Engineer: The target is the glucose PTS transporter subunit EIIB from Lactobacillales.

Target sequence: TEYTDREVQYKKTGGYDAPGILAALGGQENIQAIDNCITRLRLVLADANKVDDDKLKQLGALGVVHLDAQNVQVIIGTKVTTVRNQLEMILG

Starting antibody Fv, with heavy (HC) and light (LC) chains each numbered sequentially: VH: QVQLQQSRAELARPGASVKMSCKASGYTSTHREMQWVKQRPGQALEWIGYIILRNGVTKNNQKFKDKATLTADKSSSTAYMQLSSLTSDDSAVYYCARSHGDDEYWGQGTTLTVSS VL: DIVLTQSPAILSVTPGDSVSLSCRASQSISDDLHWYQQRSHESPRLLITYASTLLSGIPSRFSGNGSGTDFTLNINSVETEDFGMYFCQQDSGFPLTFGGGTKLEIK

Here is the predicted structure of the unmutated complex.
Amino acid sequence: TEYTDREVQYKKTGGYDAPGILAALGGQENIQAIDNCITRLRLVLADANKVDDDKLKQLGALGVVHLDAQNVQVIIGTKVTTVRNQLEMILG
Amino acid sequence: QVQLQQSRAELARPGASVKMSCKASGYTSTHREMQWVKQRPGQALEWIGYIILRNGVTKNNQKFKDKATLTADKSSSTAYMQLSSLTSDDSAVYYCARSHGDDEYWGQGTTLTVSS
Amino acid sequence: DIVLTQSPAILSVTPGDSVSLSCRASQSISDDLHWYQQRSHESPRLLITYASTLLSGIPSRFSGNGSGTDFTLNINSVETEDFGMYFCQQDSGFPLTFGGGTKLEIK
Repeated sequence: TEYTDREVQYKKTGGYDAPGILAALGGQENIQAIDNCITRLRLVLADANKVDDDKLKQLGALGVVHLDAQNVQVIIGTKVTTVRNQLEMILG
Repeated sequence: QVQLQQSRAELARPGASVKMSCKASGYTSTHREMQWVKQRPGQALEWIGYIILRNGVTKNNQKFKDKATLTADKSSSTAYMQLSSLTSDDSAVYYCARSHGDDEYWGQGTTLTVSS
Repeated sequence: DIVLTQSPAILSVTPGDSVSLSCRASQSISDDLHWYQQRSHESPRLLITYASTLLSGIPSRFSGNGSGTDFTLNINSVETEDFGMYFCQQDSGFPLTFGGGTKLEIK
């Protein structure tokens, strides 16, 4: 009787709308690696051009930094670990 | 509780190759990049590159592209680095490192000595 | 490559002194600057991330400030366990680079 993270309670901004954030990152297949520091998600993507920066900001991100064509950071704030954990649950 | 255990010290001759390992335990996610770093005595740390254990994707410092080859075995959560065509400039301590949440974890280092 | 220049190379102090260590970047790196401590025969240990954010478990006598090109690590009232090497590191651009280090040693 367990259920997926997508069926769990959605919340606005960074830590709680994990399916929305994943879509804005270009979807599940675009994610090569996910990690975080204290306030930022640190991502390796297949294609950073698939990232919708504006949508991430609408979902509560404080900023989006493109380091190169694969490496992107999303500034979330103090809820970043919650967001990373929810994304990891979706990615399995 | 993440631990990175690196392989033992190596002694090698110029021109040889060595392969060292970094095994992750205590947390088994393979979605993270494993970094490799070189430190010669009394010198700055140099970033070699990273590898993502899940799929073998790498990014290399151009300085090391012909020197270091990064591979991984995701079933054992182990990253490998092979150094080829060894010279005395390759004598150094080599570290693996990765982050988890607010923390960063480093292996204990593998010392390579290249002498003729 | 982004060059990080640390000064001084060696800083000799007595326990209880307060010190500041400098790291300067060859181009703006915003706040993407991190400080590491490395004691003799140990692996590096991250102290401060993104210029000023202290990692959990790091004593409050450590602090950092700066942005752009000029960054400072402060150690208030140096303790005997603080002696060792200190490195800055940037991840604003690839390749990731480290400064040459400041050795903090007992006077």

Analyst: Every structure and binding outcome here is a prediction, with no experimental measurement behind it.

Engineer: The first design is LC L55→R, in CDR-L2. The start has no reliable pose, so L55 has no known contacts. Does this variant lose affinity?

Analyst: No, predicted affinity is about the same. The arginine finds no lasting partner on the target, and the start remains our reference, the best design so far.

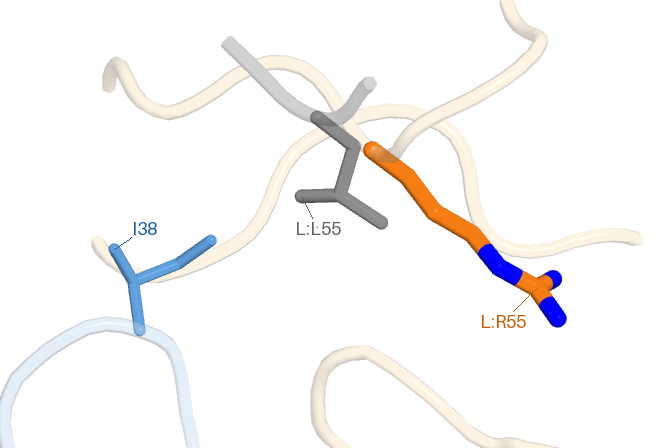
LC L55→R near target I38, with the old side chain gray, the new one orange and target residues blue. Only one of the repeated predictions is pictured each time, with dashes for its possible hydrogen bonds; the discussion ignores those that don't recur across predictions.

Engineer: What do HC E33→F in CDR-H1 and HC G101→N in CDR-H3 do to affinity? Their original contacts are also unknown.

Analyst: They raise it in the predictions, and this becomes the reference. HC F33 rests against target V44, while HC N101 hydrogen-bonds to target N36 and R84 and packs against T81. A hydrophobic contact and a polar anchor plausibly settle the pose, though their contributions can't be separated.

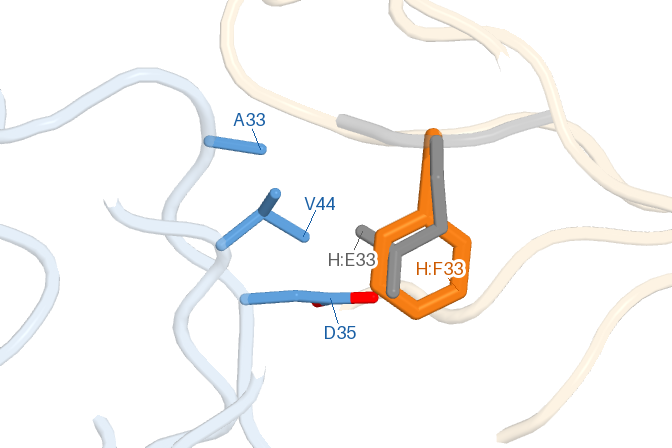
HC E33→F with target A33, D35 and V44.

Engineer: In CDR-H2, HC R54 hydrogen-bonds to the backbone of target I31 and Q32. Quick check on R54→F: gain, loss, or wash?

Analyst: A predicted loss, with no dependable pose left. Phenylalanine's side chain can't donate hydrogen bonds to backbone carbonyls, which may explain it.

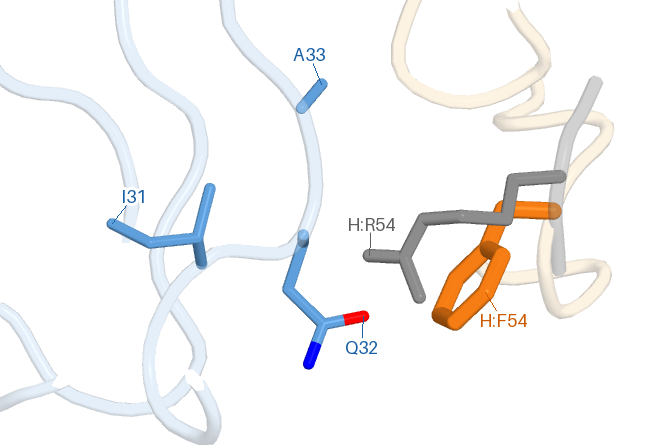
HC R54→F with target I31, Q32 and A33.

Engineer: Next, HC R32→K with LC D31→N. HC R32 forms salt bridges with target D35 and E88, bonds to the I34 backbone and packs against D35 and the like-charged R84. LC D31 pairs with target R40. How would you describe the impact?

Analyst: Negative, most likely, and the modelled pose becomes uncertain. Lysine keeps the charge but has less hydrogen-bonding reach, and asparagine gives up the charge facing R40. Either could be responsible.

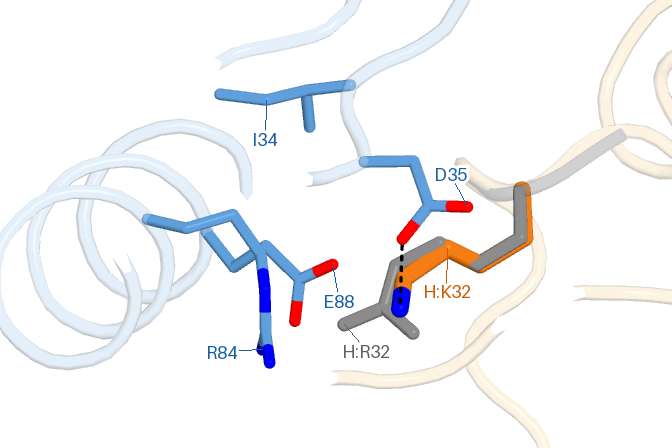
HC R32→K with target I34, D35, R84 and E88.

Engineer: HC H31 touches target I34 and shares a backbone hydrogen bond with it. HC I52 contacts target Q32, A33 and V44. Does H31→L with I52→V lose or gain affinity?

Analyst: It gains predicted affinity and becomes the reference. HC L31 keeps the I34 contacts and reaches target L91, while HC V52 retains A33 and V44. Leucine seems suited to that hydrophobic patch, but neither mutation is isolated. Other contacts shift too: HC R54 switches to the target G92 backbone, and LC Y50 bonds to target R42.

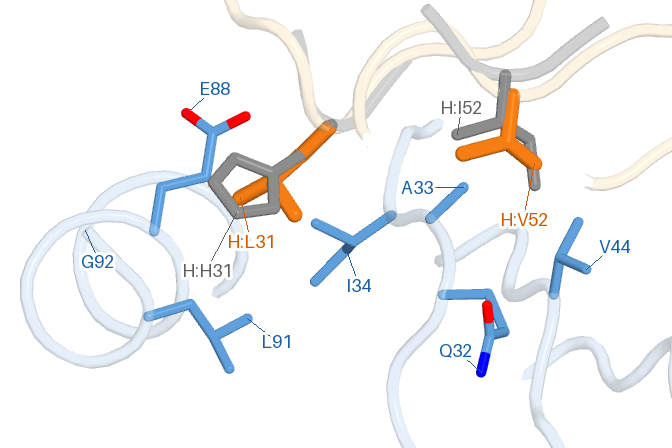
HC H31→L and I52→V with target A33, I34, V44 and L91.

Engineer: HC K59 makes a salt bridge with target D68. Imagine a design differing only by K59→Y. How would it compare?

Analyst: Much lower predicted affinity, without a trustworthy pose. Tyrosine can't supply the positive charge, so that bridge is probably an important anchor.

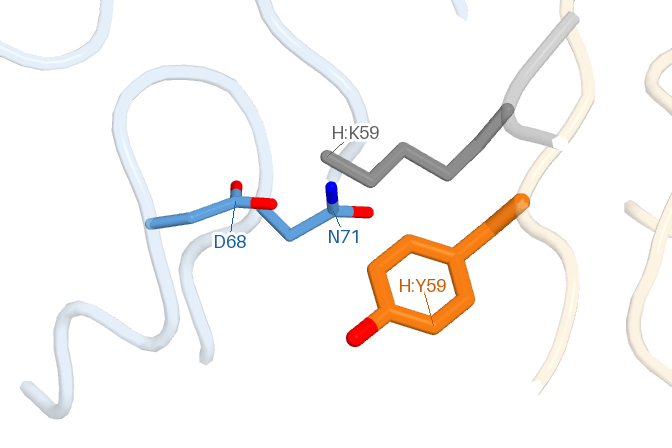
HC K59→Y with target D68 and N71.

Engineer: HC N101 hydrogen-bonds to target R84, and LC D91 forms a salt bridge with target R42. Does N101→D with D91→T lose affinity?

Analyst: No, predicted affinity is preserved, and the reference stays. HC D101 forms a salt bridge with R84 and a backbone hydrogen bond with target N36. LC T91 only grazes target L67, and R42 bonds to HC S99 instead of LC Y50. The new bridge may offset the lost one.

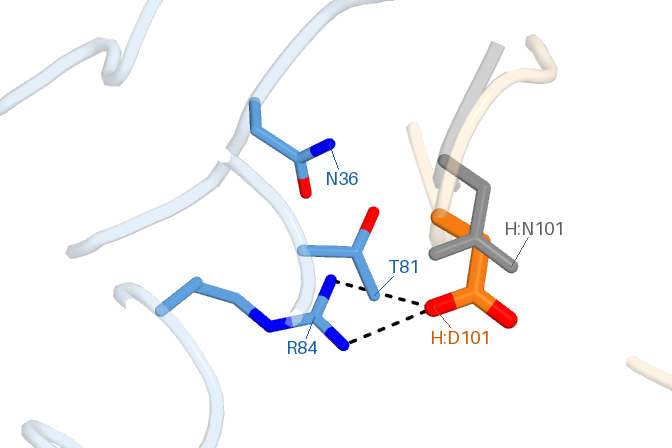
HC N101→D with target N36, T81 and R84.

Engineer: What does HC N101→H with LC L55→Y do? N101 has its bond to target R84, and L55 now lies against target I38.

Analyst: It lowers computed affinity. Neither new side chain holds a contact, and HC D102 also leaves I38. The rings may fit poorly, though I can't assign the loss to either one.

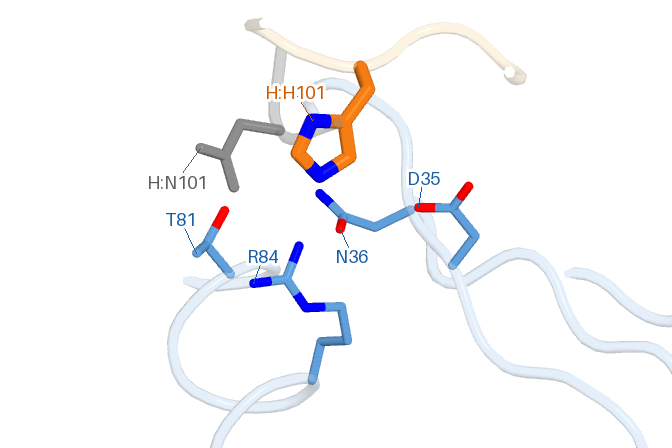
HC N101→H with target D35, N36, T81 and R84.

Engineer: HC R54 currently bonds to the target G92 backbone. R54→S: gain, loss, or wash?

Analyst: A modelled loss. Serine just brushes target Q32, and the hydrogen bonds from HC Y27 to target E88 and from HC R32 to target I34 disappear. Taken with the phenylalanine result, this suggests a long hydrogen-bond donor suits the position.

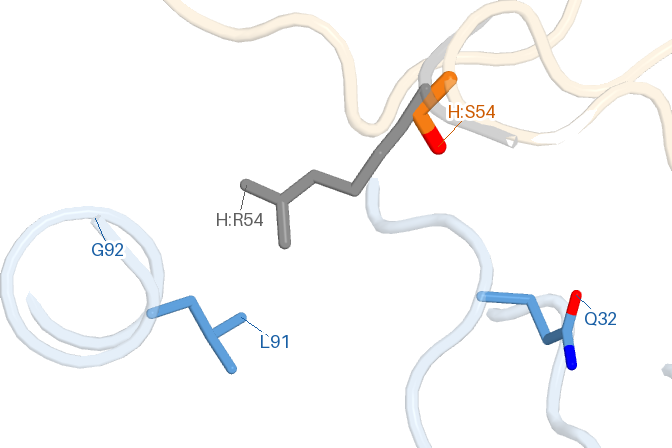
HC R54→S with target Q32, L91 and G92.

Engineer: HC Y27 hydrogen-bonds to target E88, which HC S29 hardly reaches. What is the impact of Y27→L with S29→K?

Analyst: Negative, according to the predictions. HC L27 has no stable contact, and HC K29 forms no bridge with E88. HC L31 also loses its packing on target I34. The missing tyrosine hydroxyl is a plausible cause, but the lysine could contribute.

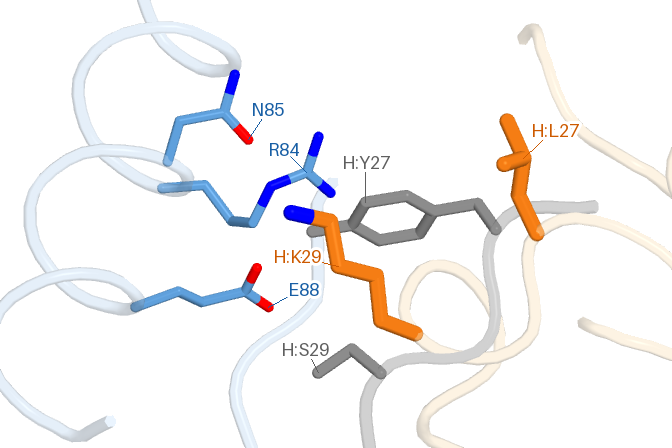
HC Y27→L and S29→K with target R84, N85 and E88.

Engineer: HC R32 still bridges to target D35 and E88, bonds to I34 and sits close to R84. Does R32→Y lose or gain affinity?

Analyst: It is predicted to gain, and becomes the reference. HC Y32 packs against target D35, which now forms a salt bridge with HC R98 and a hydrogen bond with HC H100. Removing a positive charge beside target R84 may relieve repulsion while CDR-H3 takes over D35. The earlier lysine would have kept that repulsion.

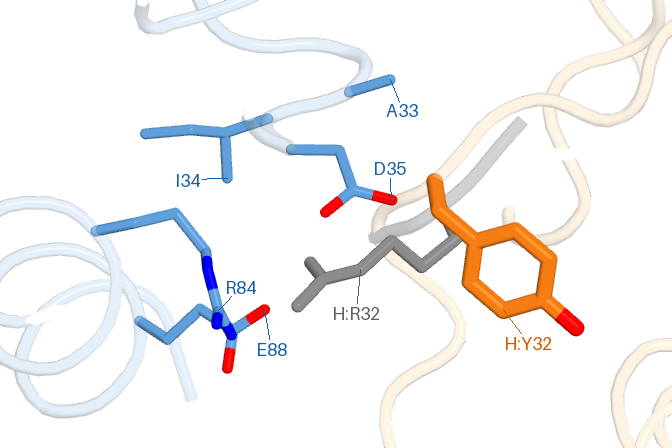
HC R32→Y with target I34, D35, R84 and E88.

Engineer: Suppose the only change is LC D91→R, replacing the salt-bridge partner of target R42. How does affinity compare?

Analyst: It is expected to be far lower. Two arginines now sit close together, and HC Y32 and R98 lose their hold on target D35. Threonine was tolerated here alongside HC N101→D, so repulsion probably costs more than simply losing the bridge.

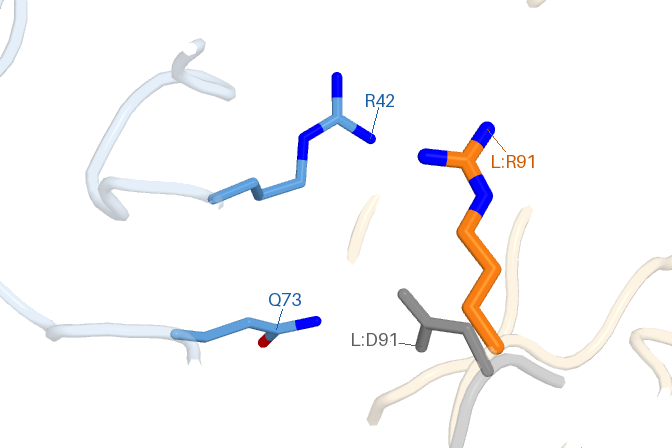
LC D91→R with target R42 and Q73.

Engineer: HC Y27 now hydrogen-bonds to both target R84 and E88. Does Y27→D lose affinity?

Analyst: Yes, the predicted loss is large. Aspartate keeps neither bond, and the same HC Y32 and R98 contacts with target D35 vanish. It is probably too short and may be repelled by E88. Like leucine, it lacks tyrosine's far-reaching hydroxyl.

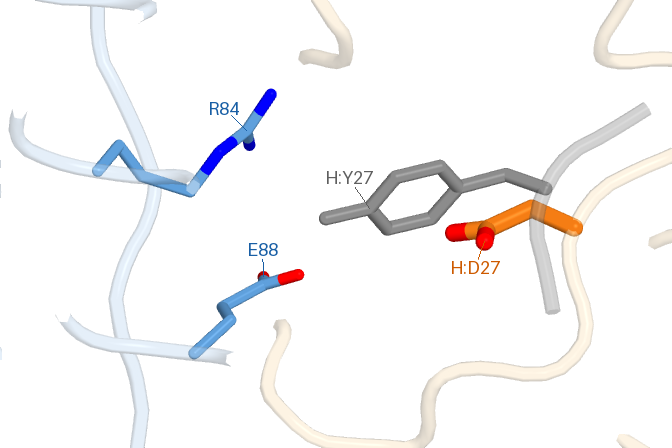
HC Y27→D with target R84 and E88.

Engineer: HC D103, in CDR-H3, has no persistent target contact. What does D103→H do?

Analyst: It raises predicted affinity, making this the reference. Histidine makes no steady contact either. HC L31 gains target A33 and HC S99 bonds to target R42, while some CDR-H3 backbone bonds to target N36 are lost. The contacts don't explain the gain, so the effect may be indirect.

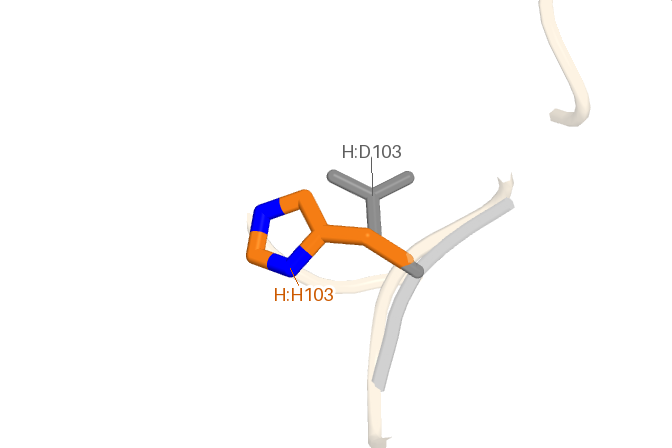
HC D103→H, with no target residue close enough to draw.

Engineer: LC L54 only skims target I38. L54→D: gain, loss, or wash?

Analyst: A wash in the predictions, so the reference stays. Aspartate makes equally little contact, suggesting this position contributes little.

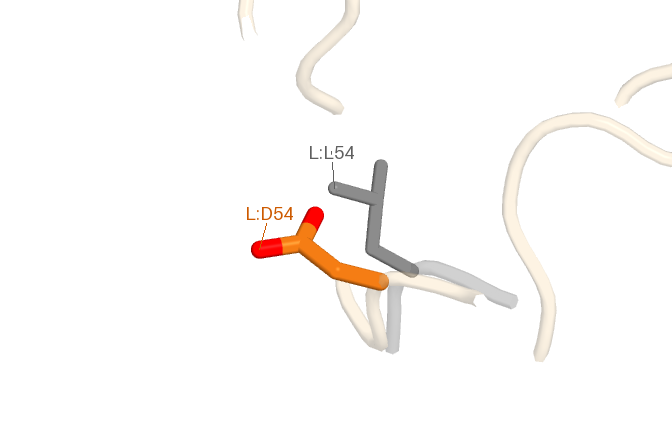
LC L54→D, with no target residue near enough to show.

Engineer: Which design is best overall?

Analyst: The one carrying HC H31→L, R32→Y, E33→F, I52→V, G101→N and D103→H, with LC unchanged. It is predicted to bind far better than the start, with a confidently modelled interface.

Final sequences: VH: QVQLQQSRAELARPGASVKMSCKASGYTSTLYFMQWVKQRPGQALEWIGYIVLRNGVTKNNQKFKDKATLTADKSSSTAYMQLSSLTSDDSAVYYCARSHNDHEYWGQGTTLTVSS VL: DIVLTQSPAILSVTPGDSVSLSCRASQSISDDLHWYQQRSHESPRLLITYASTLLSGIPSRFSGNGSGTDFTLNINSVETEDFGMYFCQQDSGFPLTFGGGTKLEIK

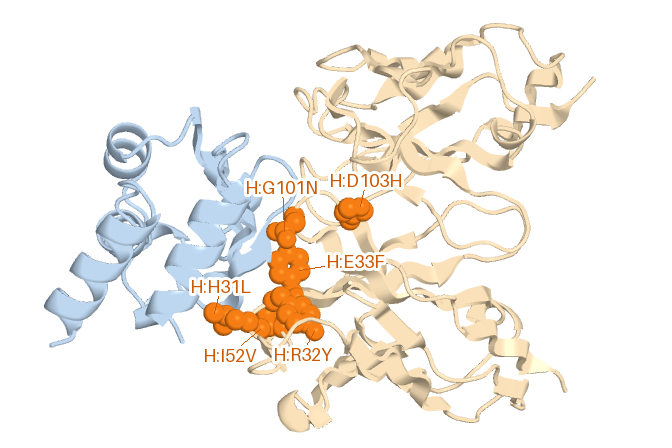
The final complex, with the target pale blue, the binder pale orange and side chains that differ from the start as orange spheres.

Engineer: What does this target want from a binder?

Analyst: The predictions favor hydrophobic side chains at HC 31, 33 and 52, covering target A33, I34, V44 and L91. They also favor complementary charges: HC K59 for target D68, HC R98 for target D35, LC D31 and D32 for target R40, and LC D91 for target R42.

Around target R84 and E88, they favor tyrosine at HC 27, tyrosine over arginine at HC 32, and a compact hydrogen-bond acceptor such as asparagine at HC 101. LC Y50 and F94 add aromatic packing, though neither was varied. Histidine is preferred to aspartate at HC 103, for unclear reasons.

The predictions argue against a positive charge facing target R42, replacing HC K59 with tyrosine, or shortening HC Y27. They also favor keeping HC R54, although it has no steady contact in the final model.